Q: The target is an archaeal YhbY family RNA-binding protein, possibly just one domain of it: MVDKTTRKEIITSLGPETPSVIIGRNGLTQAVVDEIASQLKKKGAIKISLHPSIEHRDSFVETLCKSTDAELVDLRGRKAILYRKR

The starting nanobody, numbered sequentially, is: QVQLVESGGGLVQAGGSLRLSCAASGSDDFINEMGWYRQAPGKQREVVATSVYRGKKDYADSVKGRFTISRDNDKNTVDLQMNNLKPEDTADYYCRAEVITPSGRPLDYWGQGTQVTVSS

Folding the sequences together gives this model.
Amino acid sequence: MVDKTTRKEIITSLGPETPSVIIGRNGLTQAVVDEIASQLKKKGAIKISLHPSIEHRDSFVETLCKSTDAELVDLRGRKAILYRKR
Amino acid sequence: QVQLVESGGGLVQAGGSLRLSCAASGSDDFINEMGWYRQAPGKQREVVATSVYRGKKDYADSVKGRFTISRDNDKNTVDLQMNNLKPEDTADYYCRAEVITPSGRPLDYWGQGTQVTVSS
């Protein structure tokens, strides 16, 4: 579980940034999941964007967090910030 | 549409081993969770073991230490190695896959089942 101070720092840092991974119309693929997992392992936190065709955003993000061992820090519109504690 | 085909069931004496295999085909959609469930005559279907893509594996308490789930993401297969089998493991074993559509909707698919019979 990410603590409140760390959560606020991540949101402040990544909130204004452009997403480092853009998820396209094909949704979750092994390649996308593997890339996100790799970036989380290296960076700890990343920002991603979701293609407009992704309509079930809650289940989509939940699946992604489970498969990357991450937790959701922020979800606003089509932008999500994920965090993986080292 | 995803098809799941199980194999590896059969008759085995108590203390023996079997390896079940399940292959998923028919779609390129992301398969998040795969797992094995079982149903003995007159009982409800119960979870045996599950594996999330790159994530957690979970086991029913009754099989911990005896069964091992493994997954091959290149082949979209999930296997169940069953060691030290007991008569109470006798059941139909079913493969399940949770598939995530491109729009993010989860769908469940089930195999037709493979029978495991453990004699004393």
């Amino acid at each position: 579980m990410v603590d409140k101070t760390t959560r606020k720092e991540i949101i402040t840092s990544l909130g204004p940034e452009t997403p480092s991974v853009i998820i396209g119309r094909n949704g979750l693929t092994q390649a996308v999941v593997d890339e996100i997992a790799s970036q989380l392992k290296k960076k700890g936190a990343i920002k991603i964007s979701l293609h407009p065709s992704i309509e079930h955003r809650d289940s989509f993000v939940e699946t992604l967090c489970k498969s990357t061992d991450a937790e959701l820090v922020d979800l606003r519109g089509r932008k999500a910030i994920l965090y993986r504690k080292r | 549409q995803v098809q799941l085909v199980e194999s590896g069931g059969g008759l085995v004496q108590a203390g023996g081993s079997l390896r079940l295999s399940c292959a998923a085909s028919g779609s390129d959609d992301f398969i998040n969770e795969m797992g094995w469930y079982r149903q003995a005559p007159g009982k409800q279907r119960e979870v045996v073991a599950t594996s999330v893509y790159r994530g957690k594996k979970d086991y029913a308490d009754s099989v911990k230490g005896r069964f091992t789930i493994s997954r091959d993401n290149d082949k979209n297969t999930v296997d169940l190695q069953m060691n030290n089998l007991k008569p109470e493991d006798t059941a139909d074993y079913y493969c399940r896959a949770e598939v995530i559509t491109p729009s993010g909707r989860p769908l469940d698919y089930w195999g037709q089942g493979t029978q495991v019979t453990v004699s004393s």

A: All structures and binding effects discussed here are computed, not measured.

Q: The first round is Phe30Leu. In the binder's CDR1, Phe30 rests against target Leu28, Thr29, Gln30 and Val33. Will the swap let the binder engage more strongly?

A: No, less strongly, by the prediction. No reliable pose emerges. Leucine is still hydrophobic, but may be too small to cover the patch that the ring spans.

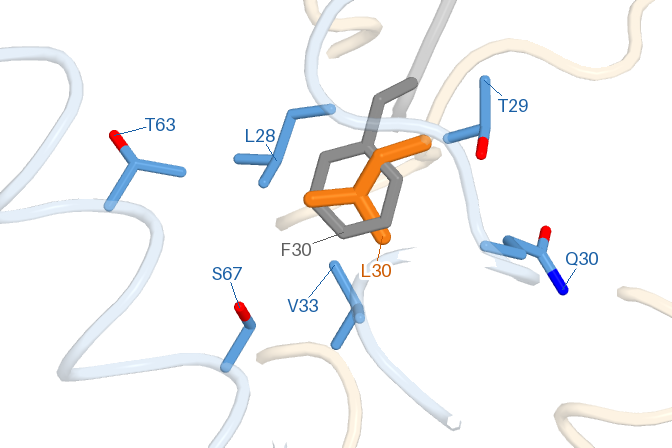
Phe30Leu near target Leu28, Gln30 and Val33, with the old side chain gray, the new one orange and target residues blue. Only one of the repeated predictions is pictured each time, with dashes for its possible hydrogen bonds; the text follows the consensus of the predictions, so the two can differ.

Q: Pro102 in CDR3 touches target Asn26, in a loop. Up, down or flat: binding after Pro102Ala?

A: Flat, as modelled. Alanine keeps the Asn26 contact, so proline's rigid ring seems dispensable.

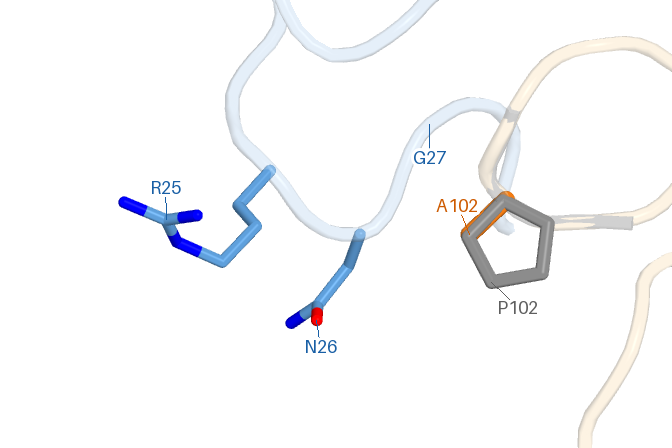
Pro102Ala beside target Arg25, Asn26 and Gly27.

Q: Should Pro102Ser, at that same contact with Asn26, be considered a gain-of-binding variant?

A: No, its predicted effect is neutral. Serine also lies against Asn26, suggesting that a small residue serves here whether polar or not.

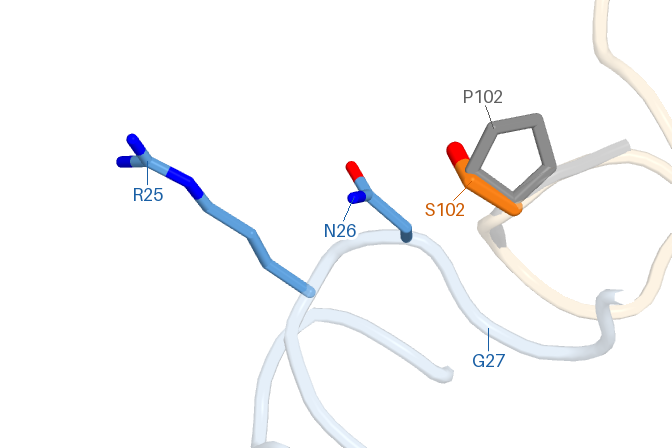
Pro102Ser beside target Arg25, Asn26 and Gly27.

Q: Ile100 in CDR3 touches Thr63 on a target helix. Before I order Ile100Phe, does it hurt binding?

A: Yes, predicted binding suffers. Phenylalanine still meets Thr63, and binder Asn32 gains a hydrogen bond to target Ser67. Those contacts don't explain the loss, though the rigid ring may fit awkwardly.

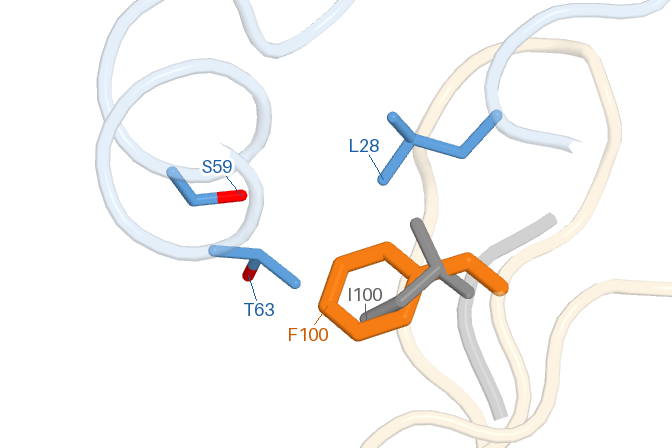
Ile100Phe near target Leu28, Ser59 and Thr63.

Q: Does Ile100Val, trimming the side chain that touches Thr63, help or hurt?

A: Neither, in the model. Valine keeps that contact, so isoleucine's extra carbon apparently adds little.

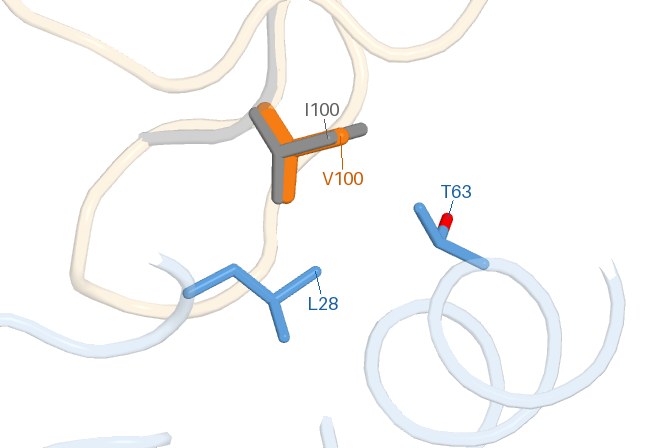
Ile100Val near target Leu28 and Thr63.

Q: Arg54 in CDR2 forms a salt bridge with target Asp34. Predict the consequence of Arg54Asp.

A: Probably much weaker engagement, and the model cannot place the binder with confidence. The swap removes the positive partner of Asp34 and likely sets two repelling acids together.

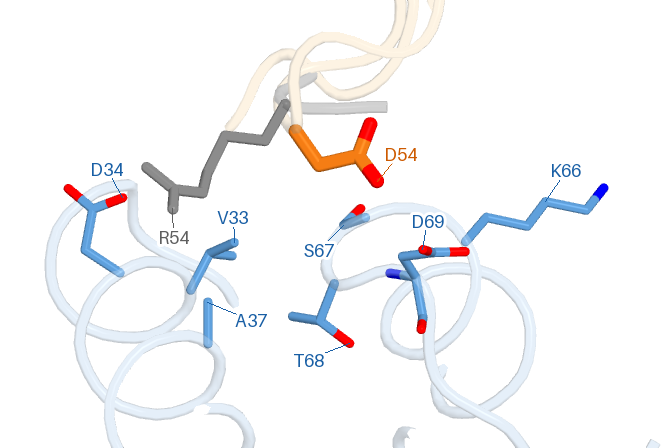
Arg54Asp near target Val33, Asp34 and Ala37.

Q: Back to the binder's Phe30, on the target patch from Leu28 to Val33. Will Phe30His strengthen engagement?

A: No, it is predicted to be far weaker, with no dependable pose. Histidine is aromatic but smaller and more polar, so having a ring is apparently not enough.

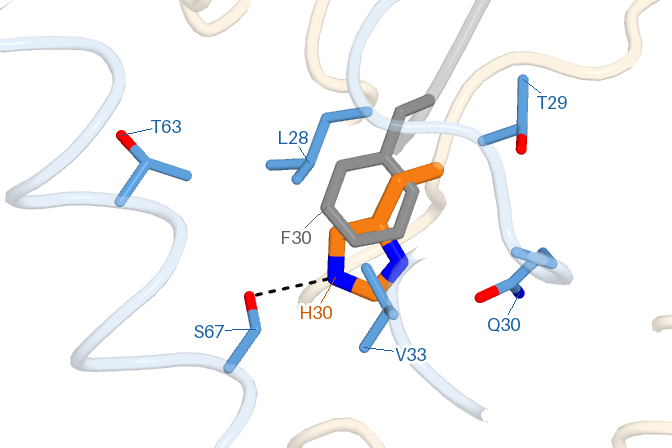
Phe30His near target Leu28, Gln30 and Val33.

Q: Up, down or flat after Phe30Asp, replacing the same ring against Leu28 and Val33?

A: Sharply down in the prediction, and the pose is uncertain. A short, charged side chain would be costly to bury against those hydrophobic residues.

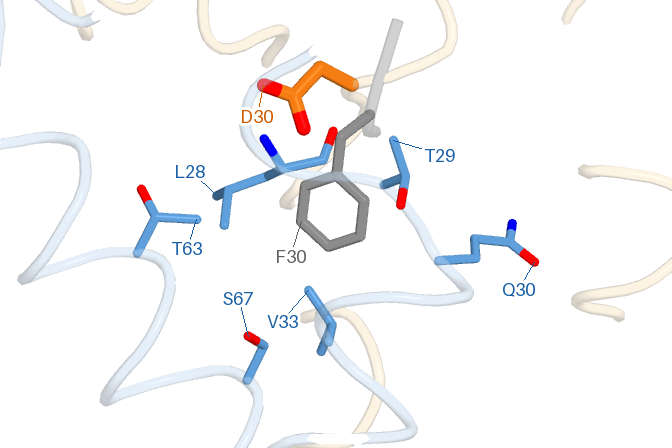
Phe30Asp laid onto the earlier design's pose, near target Leu28, Gln30 and Val33.

Q: Does Phe30Gln, putting a neutral amide on that patch, count as a gain of binding?

A: No, it loses predicted binding, though less severely than aspartate. Again no trustworthy pose appears. A flexible, polar side chain probably cannot replace the broad nonpolar face.

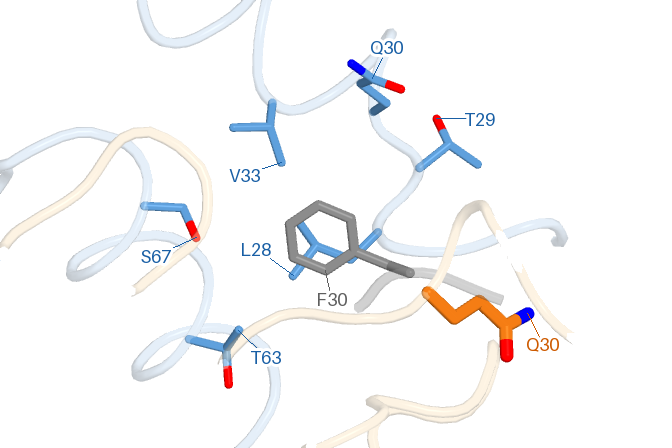
Phe30Gln near target Leu28, Gln30 and Val33.

Q: Gly104 in CDR3 makes a backbone hydrogen bond to target Ser59. Before Gly104His goes on the order sheet, does it hurt?

A: No, it's essentially neutral in the model, although the pose shifts. Histidine leans on target Ile54 and Phe60. Binder Glu33 gains a salt bridge to Lys66, Arg54 reaches Ala37, and Asn32 moves from Thr63 to Ser67. Meanwhile Pro102 leaves Asn26, and Ser103 loses its backbone bond to Glu55. Gains and losses seem to cancel, and the starting design is still the running best.

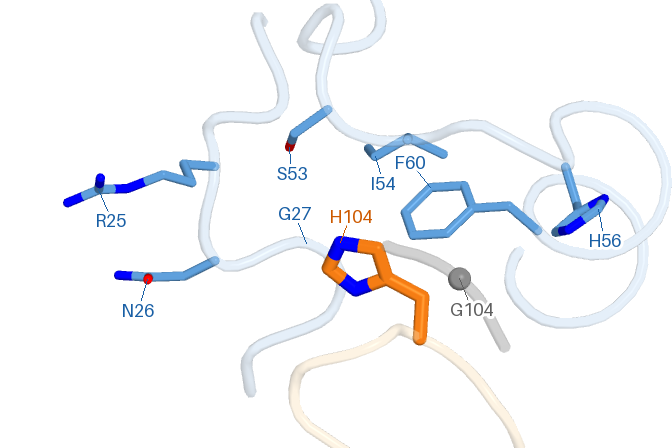
Gly104His near target Ile54, His56 and Phe60.

Q: Does Phe30Tyr, adding a hydroxyl to the ring on Leu28, Thr29, Gln30 and Val33, help or hurt?

A: It helps, by the prediction, and becomes the running best. Tyrosine keeps that packing and hydrogen-bonds to target Ser67, while binder Tyr53 gains a backbone hydrogen bond to the same serine. The likely advantage is an intact six-membered ring with a polar tip that finds a partner.

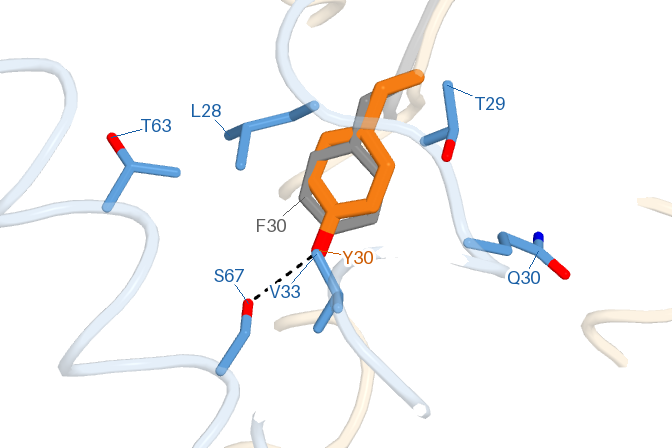
Phe30Tyr near target Leu28, Val33 and Ser67.

Q: Besides that bond to Ser67, Tyr53 in CDR2 lies on target Gln30 and Val33 and hydrogen-bonds to Asp34. What do you predict for Tyr53Arg?

A: Probably far weaker engagement than the running best, with no credible pose. Arginine could in principle pair with Asp34, but likely cannot reproduce the ring's fit against the helix.

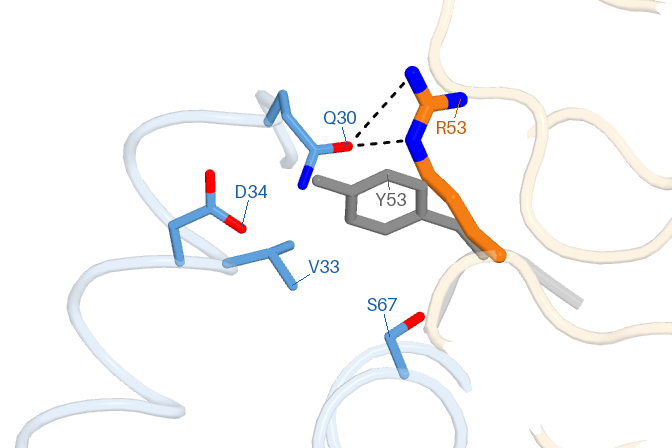
Tyr53Arg near target Gln30, Val33, Asp34 and Ser67.

Q: Asn32 in CDR1 touches target Thr63. Will Asn32Trp make the binder hold more strongly?

A: No, much less strongly, as computed. The model finds no convincing placement, perhaps because the bulky indole has no room against this helix.

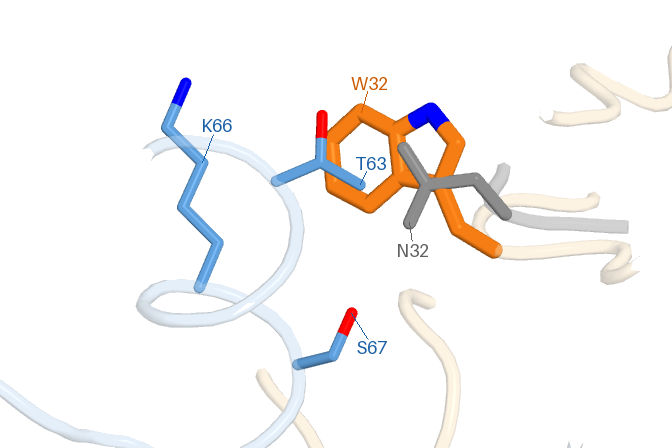
Asn32Trp near target Thr63, Lys66 and Ser67.

Q: In the running best, Ile100 only grazes target Leu28 and Thr63. Up, down or flat after Ile100Leu?

A: Up, in the prediction, so the swap is carried forward with Tyr30. Leucine settles against Leu28, Phe60 and Thr63. Binder Tyr30 also reaches Thr63, and Pro106 meets Ser59. Leucine branches farther from the backbone than isoleucine or valine, which may let it fill this spot without phenylalanine's bulk.

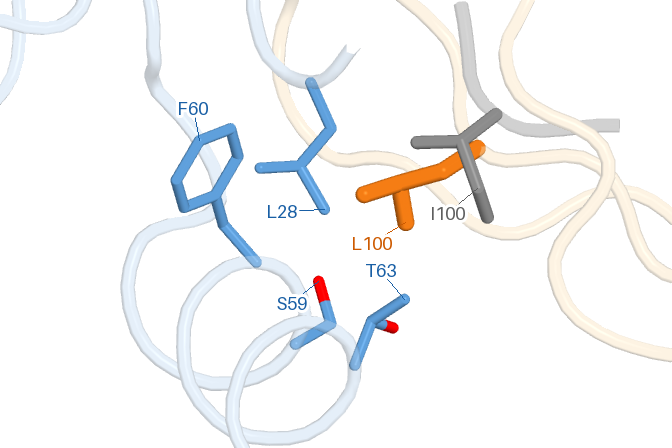
Ile100Leu near target Leu28, Phe60 and Thr63.

Q: Tyr30 now covers target Leu28, Thr29, Gln30, Val33 and Thr63, and bonds to Ser67. Is Tyr30Lys a gain-of-binding variant?

A: No, it loses heavily in predicted binding. Lysine makes no lasting contact, the binder's framework Asn73 loses its backbone hydrogen bond to target Gln30, and Pro106 leaves Ser59. New contacts from Val52 to Ser67 and Tyr53 to Asp34 don't compensate. A flexible, charged chain seems ill suited to this patch.

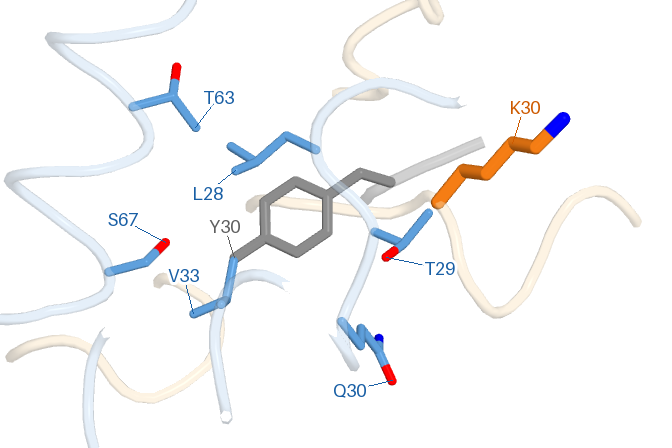
Tyr30Lys near target Leu28, Val33 and Ser67.

Q: Before I order Arg54Tyr, which replaces the salt-bridge partner of target Asp34, does it hurt binding?

A: Yes, modelled binding suffers badly. Tyrosine hydrogen-bonds to Asp34 and lies along it, Val33 and Ala37. Binder Glu33 pairs with Lys66 and Tyr53 presses on Asp34, while Tyr30 gains packing against Ser67 but loses target Gln30 and Thr63. Taken with Arg54Asp, this suggests that the positive charge matters more than added contacts.

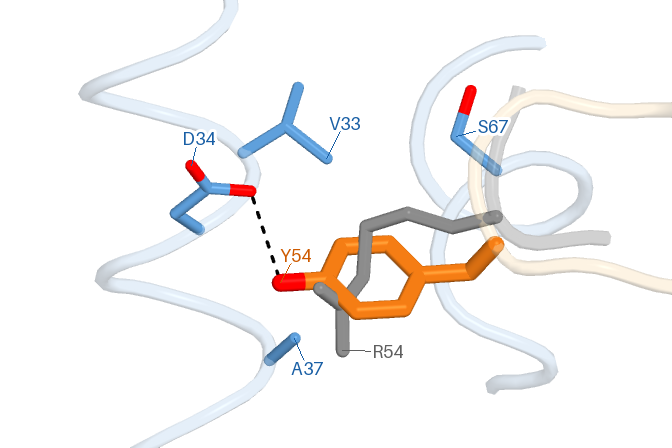
Arg54Tyr near target Val33, Asp34 and Ala37.

Q: Leu100 sits against target Leu28, Phe60 and Thr63. Does Leu100His help or hurt?

A: It hurts greatly, according to the model. Histidine touches and hydrogen-bonds to Thr63 but no longer reaches Leu28 or Phe60, and binder Pro106 loses Ser59. A polar bond seems poor compensation for hydrophobic packing here.

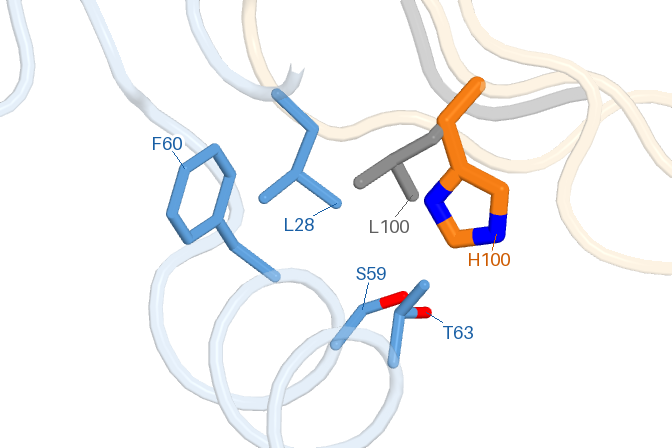
Leu100His near target Leu28, Phe60 and Thr63.

Q: Gly104 still has its backbone hydrogen bond to target Ser59. Predict the consequence of Gly104Asn.

A: Probably stronger engagement, making it the running best. Asparagine hydrogen-bonds to the target backbone at Glu55 and His56 and rests on Phe60. Binder Ser103 now packs against Glu55, and Arg54 against Ser67, though Tyr30 loses its Ser67 bond and both it and Asn32 leave Thr63. The compact amide likely suits this loop by bonding to its backbone, which histidine does not do.

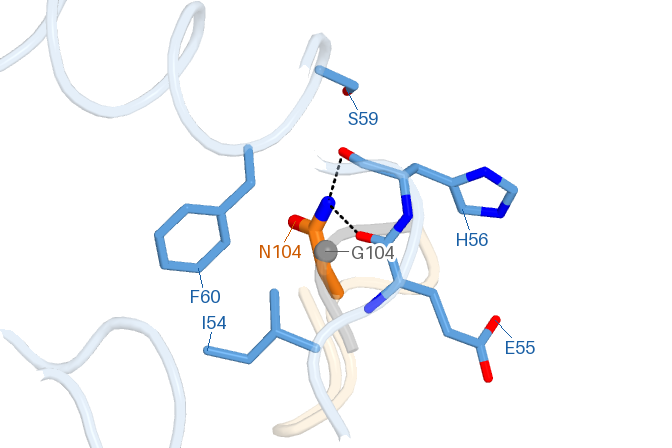
Gly104Asn near target Glu55, His56 and Phe60.

Q: Which design is best overall?

A: Phe30Tyr + Ile100Leu + Gly104Asn, which is predicted to bind far better than the start, with a confidently modelled interface: QVQLVESGGGLVQAGGSLRLSCAASGSDDYINEMGWYRQAPGKQREVVATSVYRGKKDYADSVKGRFTISRDNDKNTVDLQMNNLKPEDTADYYCRAEVLTPSNRPLDYWGQGTQVTVSS

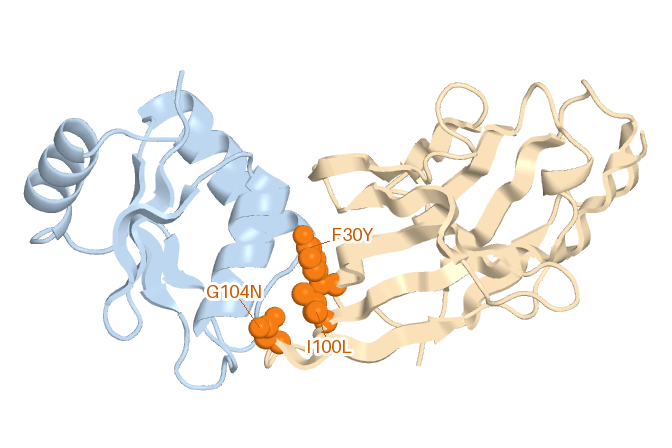
The final complex, with the target pale blue, the binder pale orange and side chains that differ from the start as orange spheres.

Q: What does this target want from a binder?

A: The predictions favor a large aromatic ring at binder position 30, covering target Leu28, Thr29, Gln30 and Val33. Tyrosine does best, although its bond to Ser67 is absent from the final model. They also favor keeping Tyr53 against the helix bearing Val33, and a positive Arg54 paired with Asp34. Framework Asn73 adds a backbone bond to target Gln30.

In CDR3, they favor asparagine at 104, which joins Ser103 in gripping the target loop around Glu55. Leucine is preferred at 100, though it is not among the final model's main contacts, so its role there is less certain. Position 102 accepts proline, alanine or serine.

The predictions argue against smaller or charged residues at 30, arginine at 53, losing the positive charge at 54, tryptophan at 32, and phenylalanine or histidine at 100. An extra hydrogen bond does not appear to make up for lost hydrophobic fit or the missing salt bridge to Asp34.